Biochemist: The target is the Fe2+/Zn2+ uptake regulation protein.

Target sequence: MDWNRLGPREKELLAILRRSEQSLTSREVQRELREDGVDVVYSTVSATLDRLVEKRLVDRTEEMQRGSPRYRHTFAADQYAGELLDSIVEDVSEVLGTDGLTGLVRRAEAMGGDEQSNEHNPTNTKA

Starting minibinder: SRDEEIMKGMSPAERKRYQLREKLKQFIPILQEFLRAAEKAGDAEKARANREGIKLFQDLLREVS

This is the structural model for those sequences.
Amino acid sequence: MDWNRLGPREKELLAILRRSEQSLTSREVQRELREDGVDVVYSTVSATLDRLVEKRLVDRTEEMQRGSPRYRHTFAADQYAGELLDSIVEDVSEVLGTDGLTGLVRRAEAMGGDEQSNEHNPTNTKA
Amino acid sequence: SRDEEIMKGMSPAERKRYQLREKLKQFIPILQEFLRAAEKAGDAEKARANREGIKLFQDLLREVS
Repeated sequence: MDWNRLGPREKELLAILRRSEQSLTSREVQRELREDGVDVVYSTVSATLDRLVEKRLVDRTEEMQRGSPRYRHTFAADQYAGELLDSIVEDVSEVLGTDGLTGLVRRAEAMGGDEQSNEHNPTNTKA
Repeated sequence: SRDEEIMKGMSPAERKRYQLREKLKQFIPILQEFLRAAEKAGDAEKARANREGIKLFQDLLREVS
């Protein structure tokens, strides 16, 4: 789950799946890439989707079409968001320092003041 | 990649700031989708949490831009 180690092809395929309101087959993903001006052979698309499924950033379901199994792919928004948030929190400490992270927490408290939420507390660590 | 081309010549600090901005640009729309889903589901607590998150990360994006 290393956000910073997504390859350029993986990012391209994720962007396609994210903008799609429907699950896509590998051929549909390939077609979307070509419409974006990216000419990638089918086997590369399929292998890249396999890697994204292994990373749990893409959900894959099987359907039967004309008696043959096909895989459909969707963007795993919850998993992606969680990993992206973790990476953002790490970067905030590095870019803005501990004071920046603390300031972010204080702004959140000023907005809501809601103490009944069981939210995870990403702002308690001081590095 | 395109990000690697843009980051060539940046210091480590500049590179990390660029990466943070790009992550925020991707994260905020996901929160907006979660907000819409919470509103459709009538889940007021989740909707409030996402609204607060959206504002927080929008403010952060402005700060690091």

Structural biologist: All structures and binding effects here come from predicted complexes and their computed interfaces, not from measurements.

Biochemist: What does Glu52→Asn do in the binder's third helix?

Structural biologist: Predicted affinity rises, and this mutant becomes the parent sequence. Glu52 only grazes the target's Met111 and Gly112, whereas Asn52 rests against Met111 and hydrogen-bonds to its backbone. A neutral amide probably suits this spot better than a negative charge.

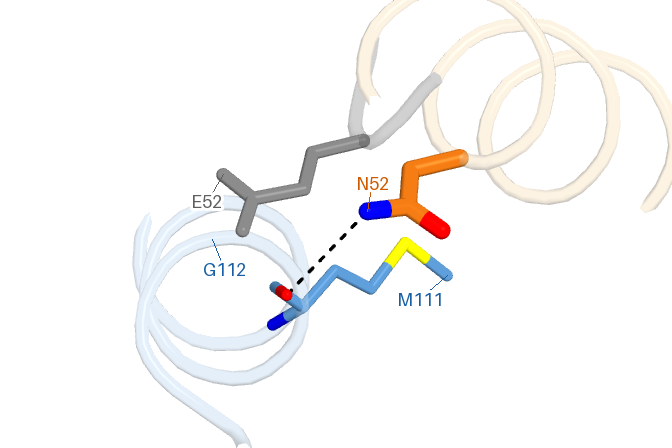
Binder Glu52→Asn beside target Met111 and Gly112, with the old side chain gray, the new one orange and target residues blue. Throughout, dashed lines are the polar contacts of just the one model drawn; only those that persist from model to model count as bonds in the text.

Biochemist: And Leu24→Thr, in the second helix?

Structural biologist: It performs about the same in silico, so the parent sequence stays. The smaller threonine loses most of leucine's contact with target Ile88, while binder Leu60 switches from target Leu104 to Val92. Close packing from position 24 seems dispensable.

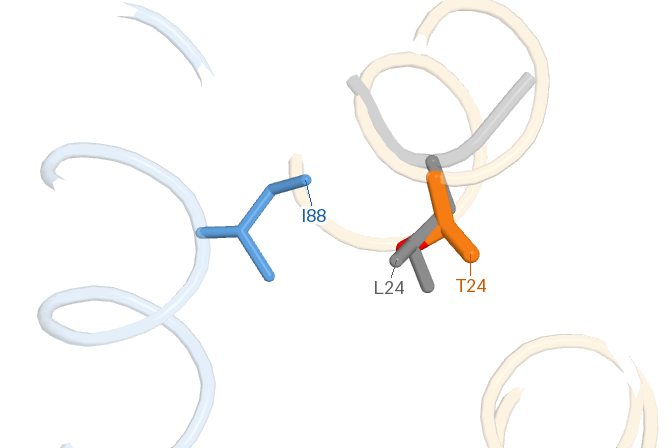
Binder Leu24→Thr with target Ile88.

Biochemist: What about Glu45→Tyr in helix 3?

Structural biologist: Predicted affinity hardly moves, and Glu45 is retained. The glutamate has no stable partner on the target. Tyrosine reaches target Glu115, but an extra contact need not bring an advantage.

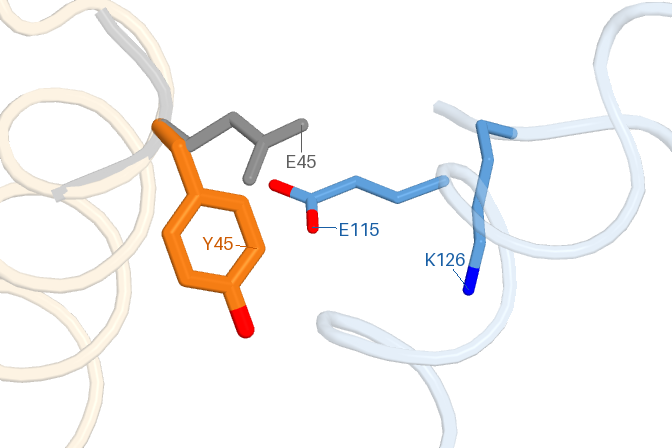
Binder Glu45→Tyr with target Glu115 and Lys126.

Biochemist: How does Ile54→Val fare in that helix?

Structural biologist: It ties with the parent sequence in silico and is not adopted. Neither side chain engages the target consistently, and the binder appears to tolerate losing a methyl group here.

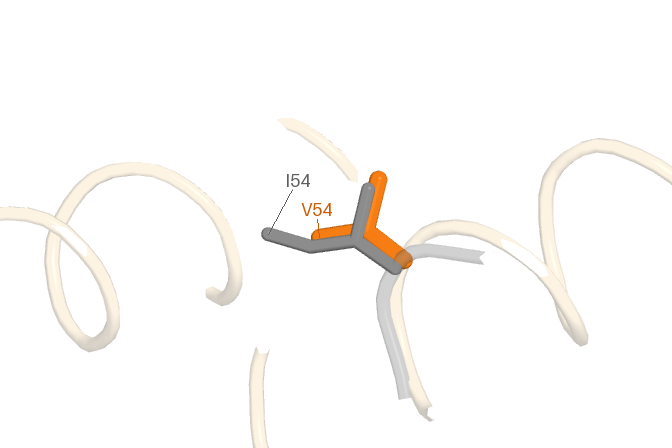
Binder Ile54→Val, with no target residue near enough to draw.

Biochemist: Suppose Gln26→Leu in helix 2 comes with Ala49→Met in helix 3?

Structural biologist: The pair outperforms the parent sequence in silico, and both mutations carry forward. Gln26 skims the target's Trp3, Arg18, Tyr80 and Leu84. Leu26 hydrogen-bonds to that arginine through its backbone, and binder Lys23 gains a hydrogen bond to target Asn4. Position 49 makes no lasting target contact before or after. Leucine plausibly suits its largely hydrophobic surroundings, but neither mutation can be credited alone.

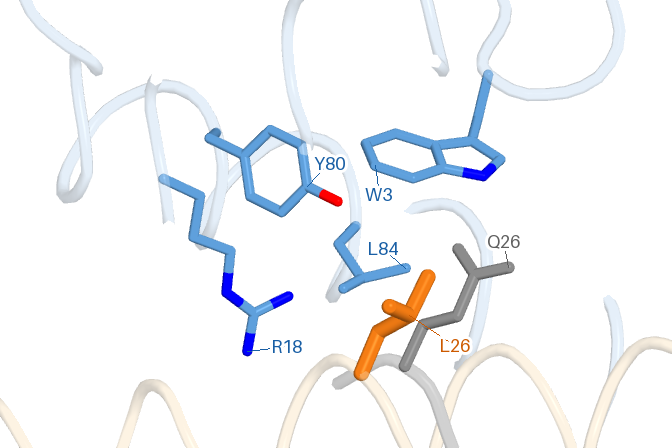
Binder Gln26→Leu among target Trp3, Arg18, Tyr80 and Leu84.

Biochemist: What happens with Lys16→Leu in helix 2?

Structural biologist: There is no clear predicted change, so Lys16 stays. The lysine forms a salt bridge with target Glu94, while leucine merely brushes Glu94 and Val95. That bridge may be worth little, as is common when water competes for the charges.

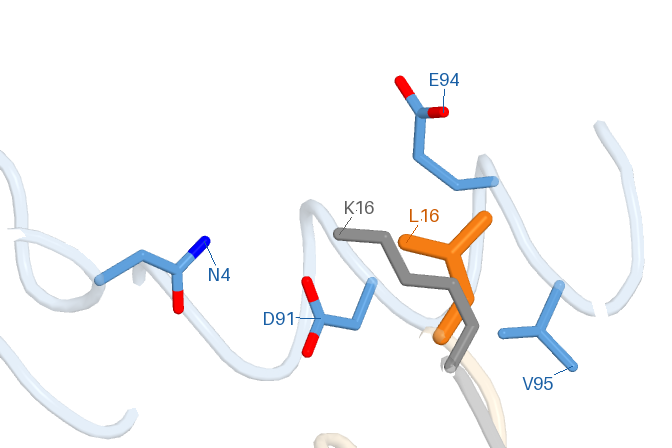
Binder Lys16→Leu near target Asn4, Asp91, Glu94 and Val95.

Biochemist: And Leu20→Glu in helix 2 together with Leu56→Lys in helix 3?

Structural biologist: That is a large predicted loss, and both leucines are kept. Leu20 lies against the target's Ile88, Asp91, Val92 and Val95, and Leu56 against its Leu104, Arg107, Ala108 and Met111. The mutant cannot be placed reliably on the target. Each mutation would put a charge into a greasy patch beside a like charge, a likely cause, though their shares are unknown.

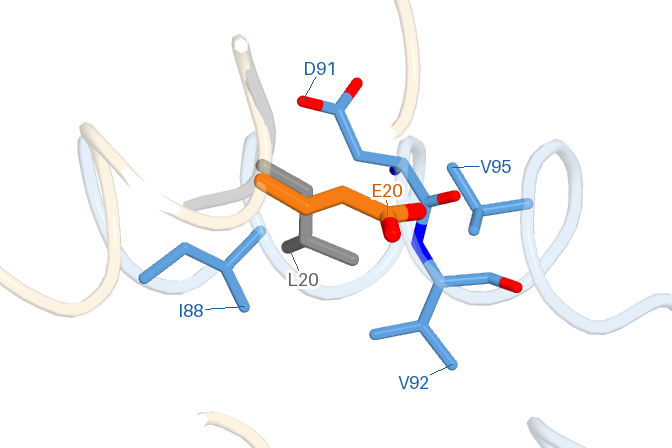
Binder Leu20→Glu, overlaid on the parent sequence's pose, with target Ile88, Asp91, Val92 and Val95.

Biochemist: What does Ile6→Thr do in helix 1?

Structural biologist: Predicted affinity holds level, leaving the parent sequence as it is. Neither residue has a persistent target contact, which may be why the added polarity matters little.

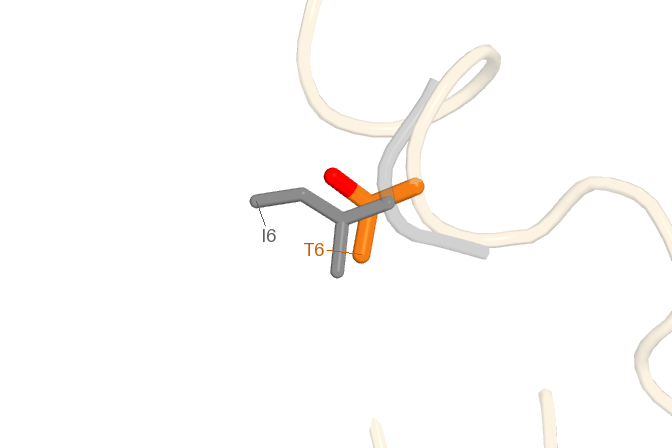
Binder Ile6→Thr, with no target residue within drawing range.

Biochemist: How about Pro29→Glu in helix 2?

Structural biologist: It gives a predicted gain and joins the parent sequence. Proline scarcely reaches target Arg18, but glutamate forms a salt bridge with it, and binder Leu26 now settles against target Leu84. The complementary charge probably helps, and removing a proline may also steady the helix.

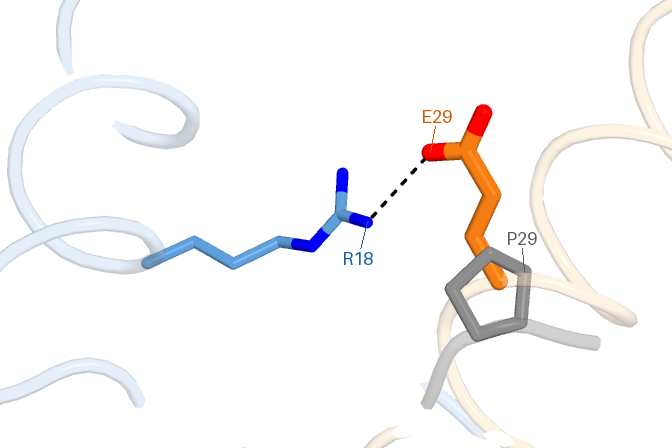
Binder Pro29→Glu beside target Arg18.

Biochemist: And Asn50→Asp in helix 3?

Structural biologist: Predicted affinity falls sharply, so Asn50 remains. The mutation adds a negative charge with little change in shape. Neither residue holds a steady contact with the target, so the contacts do not explain this loss.

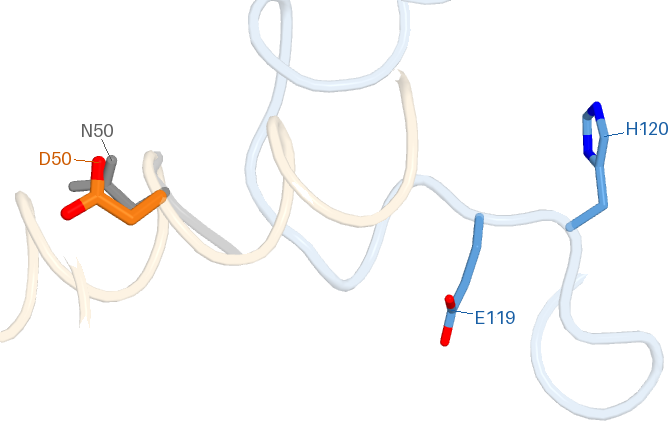
Binder Asn50→Asp with target Glu119 and His120.

Biochemist: What comes of Glu29→Asp in helix 2?

Structural biologist: The mutant roughly matches the parent sequence in silico, and Glu29 stays. The shorter aspartate gives up the salt bridge and only grazes target Arg18, while binder Lys23 loses contact with target Trp3. This suggests that a negative charge nearby is enough, without a direct bridge.

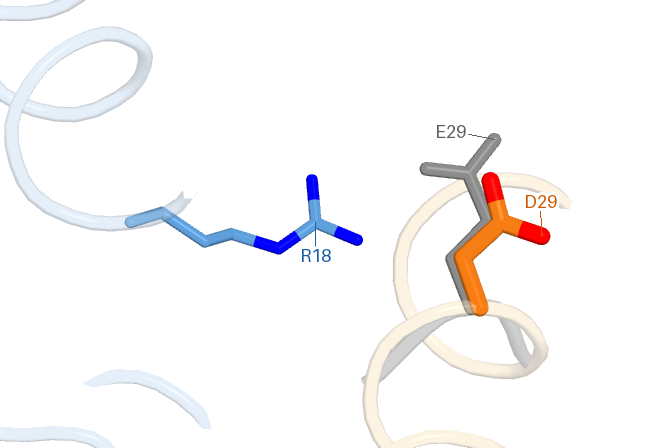
Binder Glu29→Asp beside target Arg18.

Biochemist: What about Lys23→Ala in helix 2 with Leu56→Arg in helix 3?

Structural biologist: This mutant underperforms badly in silico and is set aside. Lys23 lies among the target's Trp3, Leu84 and Ile88, hydrogen-bonds to its Asn4 and Ser87, and forms a salt bridge with its Asp91. Alanine cannot supply that network, and arginine brings charge to Leu56's hydrophobic site near target Arg107. No dependable binding arrangement emerges, and either mutation could be responsible.

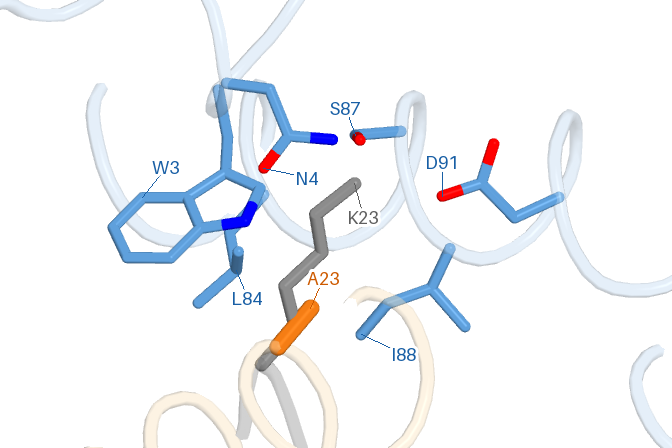
Binder Lys23→Ala with target Trp3, Asn4, Leu84, Ser87, Ile88 and Asp91.

Biochemist: How do Leu24→Thr in helix 2 and Asn52→Gln in helix 3 do together?

Structural biologist: Predicted affinity is essentially unchanged, and neither is adopted. Thr24 again loosens contact with target Ile88, and Gln52 still meets target Met111 but without the backbone hydrogen bond. Binder Leu60 trades target Leu104 for Val92, binder Glu63 reaches target Leu96, and binder Lys23 packs less against target Asp91. At position 52, being uncharged may count for more than the hydrogen bond.

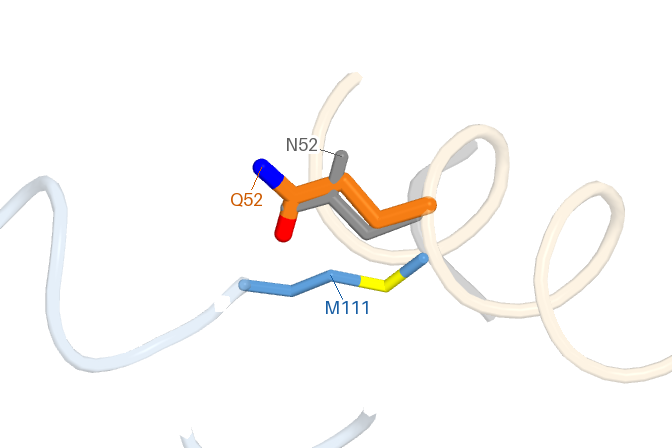
Binder Asn52→Gln beside target Met111.

Biochemist: And Glu33→Leu in helix 2?

Structural biologist: A large predicted loss follows, so Glu33 is kept. Glutamate forms a salt bridge with target Arg18. Leucine still touches that arginine but cannot balance its charge, which probably accounts for the difference.

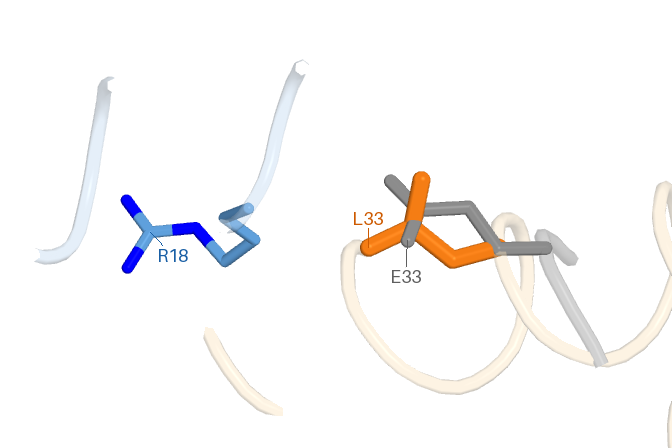
Binder Glu33→Leu beside target Arg18.

Biochemist: What happens with Glu29→His and Leu31→Ala, both in helix 2?

Structural biologist: The mutant underperforms in silico and is not carried forward. His29 has no stable target partner, and target Arg18 loses its salt bridges to both binder positions 29 and 33, although binder Phe57 gains contact with target Leu104. Position 31 has no regular target contact in either form. Lost charge pairing is a plausible cause, but alanine could also weaken the binder's own packing.

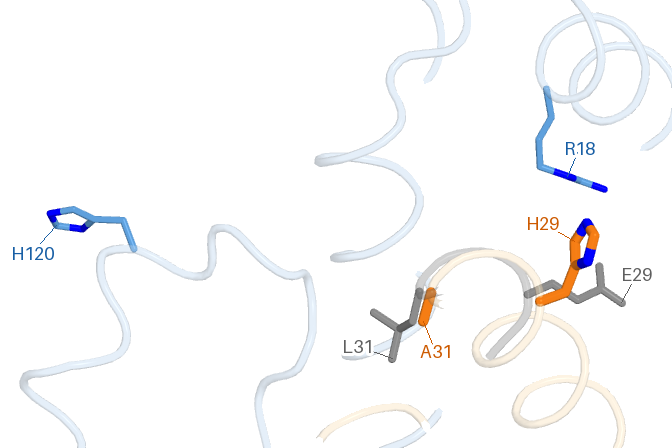
Binder Leu31→Ala and Glu29→His with target Arg18 and His120.

Biochemist: How about Leu26→Tyr in helix 2 plus Leu60→Thr in helix 3?

Structural biologist: Predicted affinity falls steeply, and the parent sequence stands. Tyr26 keeps leucine's contacts with target Tyr80 and Leu84 and adds Arg18. Leu60 sits against target Leu104, whereas threonine only skims it, Val92 and Arg107. The binder shifts, bringing its Phe57 to target Leu104 and its Glu63 to target Leu96. Meanwhile its Lys23 and Ile30 lose packing against target Asp91 and Arg18, respectively, and its Asn52 loses the hydrogen bond. Added bulk at 26, reduced hydrophobicity at 60, or both may be the cause.

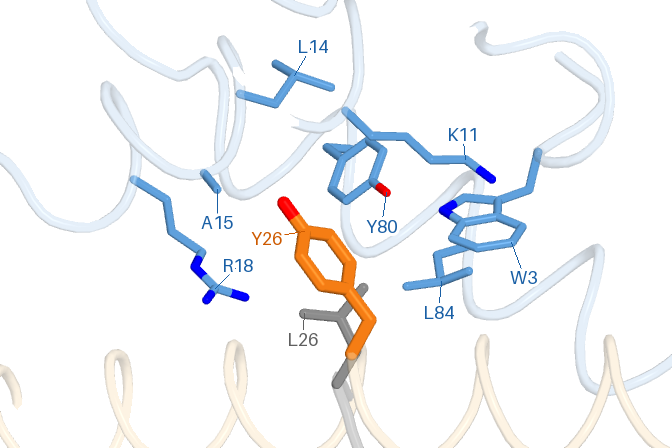
Binder Leu26→Tyr with target residues including Trp3, Arg18, Tyr80 and Leu84.

Biochemist: What does Glu29→Tyr do in helix 2?

Structural biologist: It underperforms by a wide margin in silico, so Glu29 remains. The salt bridge from this position to target Arg18 disappears, and tyrosine meets target Leu6 as the binder changes position. Binder Lys23 and Asn52 lose their respective hydrogen bonds to target Asn4 and Met111. Exchanging the acid for a bulky ring seems to disturb even distant parts of the interface.

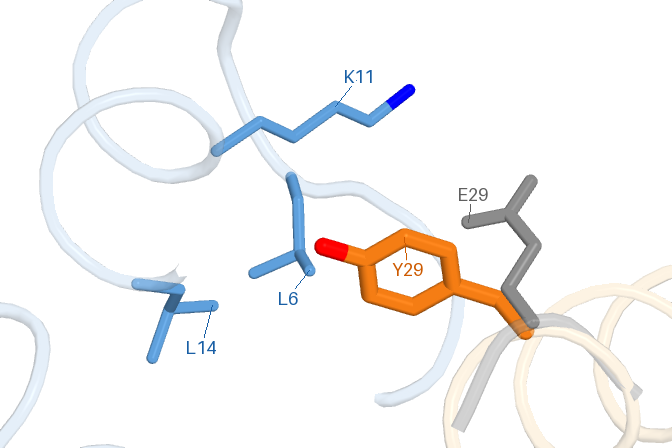
Binder Glu29→Tyr, with the earlier binder overlaid on the new pose, near target Leu6, Lys11 and Leu14.

Biochemist: And Glu45→His in helix 3?

Structural biologist: The prediction is about even, and Glu45 stays. Neither residue keeps in contact with the target. Binder Asn52 loses its hydrogen bond to target Met111, another sign that this bond may be dispensable.

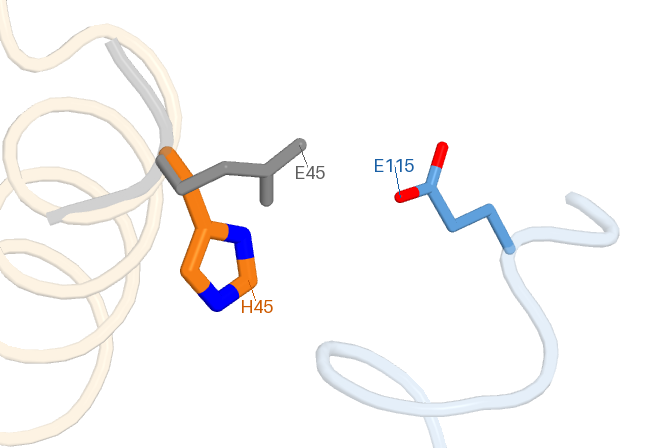
Binder Glu45→His with target Glu115.

Biochemist: How does Lys23→Phe fare in helix 2?

Structural biologist: It brings a large predicted loss and is dropped. Like lysine, phenylalanine contacts the target's Trp3, Leu84, Ser87, Ile88 and Asp91. However, it forms neither the hydrogen bonds to target Asn4 and Ser87 nor the salt bridge to Asp91. Packing alone apparently cannot replace lysine's charged tip.

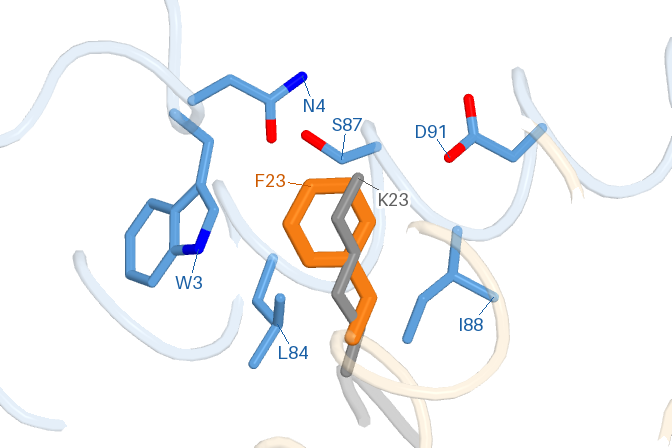
Binder Lys23→Phe with target Trp3, Asn4, Leu84, Ser87, Ile88 and Asp91.

Biochemist: Which design comes out best overall?

Structural biologist: The one carrying Gln26→Leu, Pro29→Glu, Ala49→Met and Glu52→Asn. It far outperforms the starting binder in silico, and its interface is predicted with confidence.

Its sequence is: SRDEEIMKGMSPAERKRYQLREKLKLFIEILQEFLRAAEKAGDAEKARMNRNGIKLFQDLLREVS

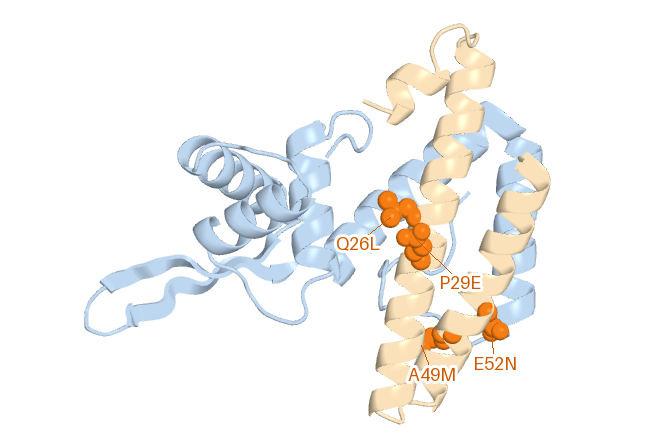
The whole final complex, with the target pale blue, the binder pale orange and side chains that differ from the start shown as orange spheres.

Biochemist: So what does this target want from a binder?

Structural biologist: The predictions favor a hydrophobic face built from helices 2 and 3. Binder Leu20, Leu26, Phe27, Ile30 and Phe34 follow the target's helical surface from Ala77 to Val95, while binder Leu56 and Leu60 cover the patch around target Leu104. Leucine is the favored choice at 20, 26, 56 and 60, although that evidence comes from paired mutations. The roles of 27, 30 and 34 rest on modelled contacts alone.

They also favor particular charges beside that face: lysine at binder position 23 for target Asn4, Ser87 and Asp91, and glutamate at 33 with either acid at 29 near target Arg18. A neutral amide suits binder position 52, next to target Met111. Binder positions 6, 16, 24, 45 and 54 tolerate the replacements tried, without predicted gain.

The predictions argue against charges at binder positions 20 and 56, and against combining tyrosine at 26 with threonine at 60. Aspartate at 50 is also disfavored, for reasons the contacts do not reveal. So is trading the charge at 23, 29 or 33 for a hydrophobic or aromatic side chain, even one that still touches the target.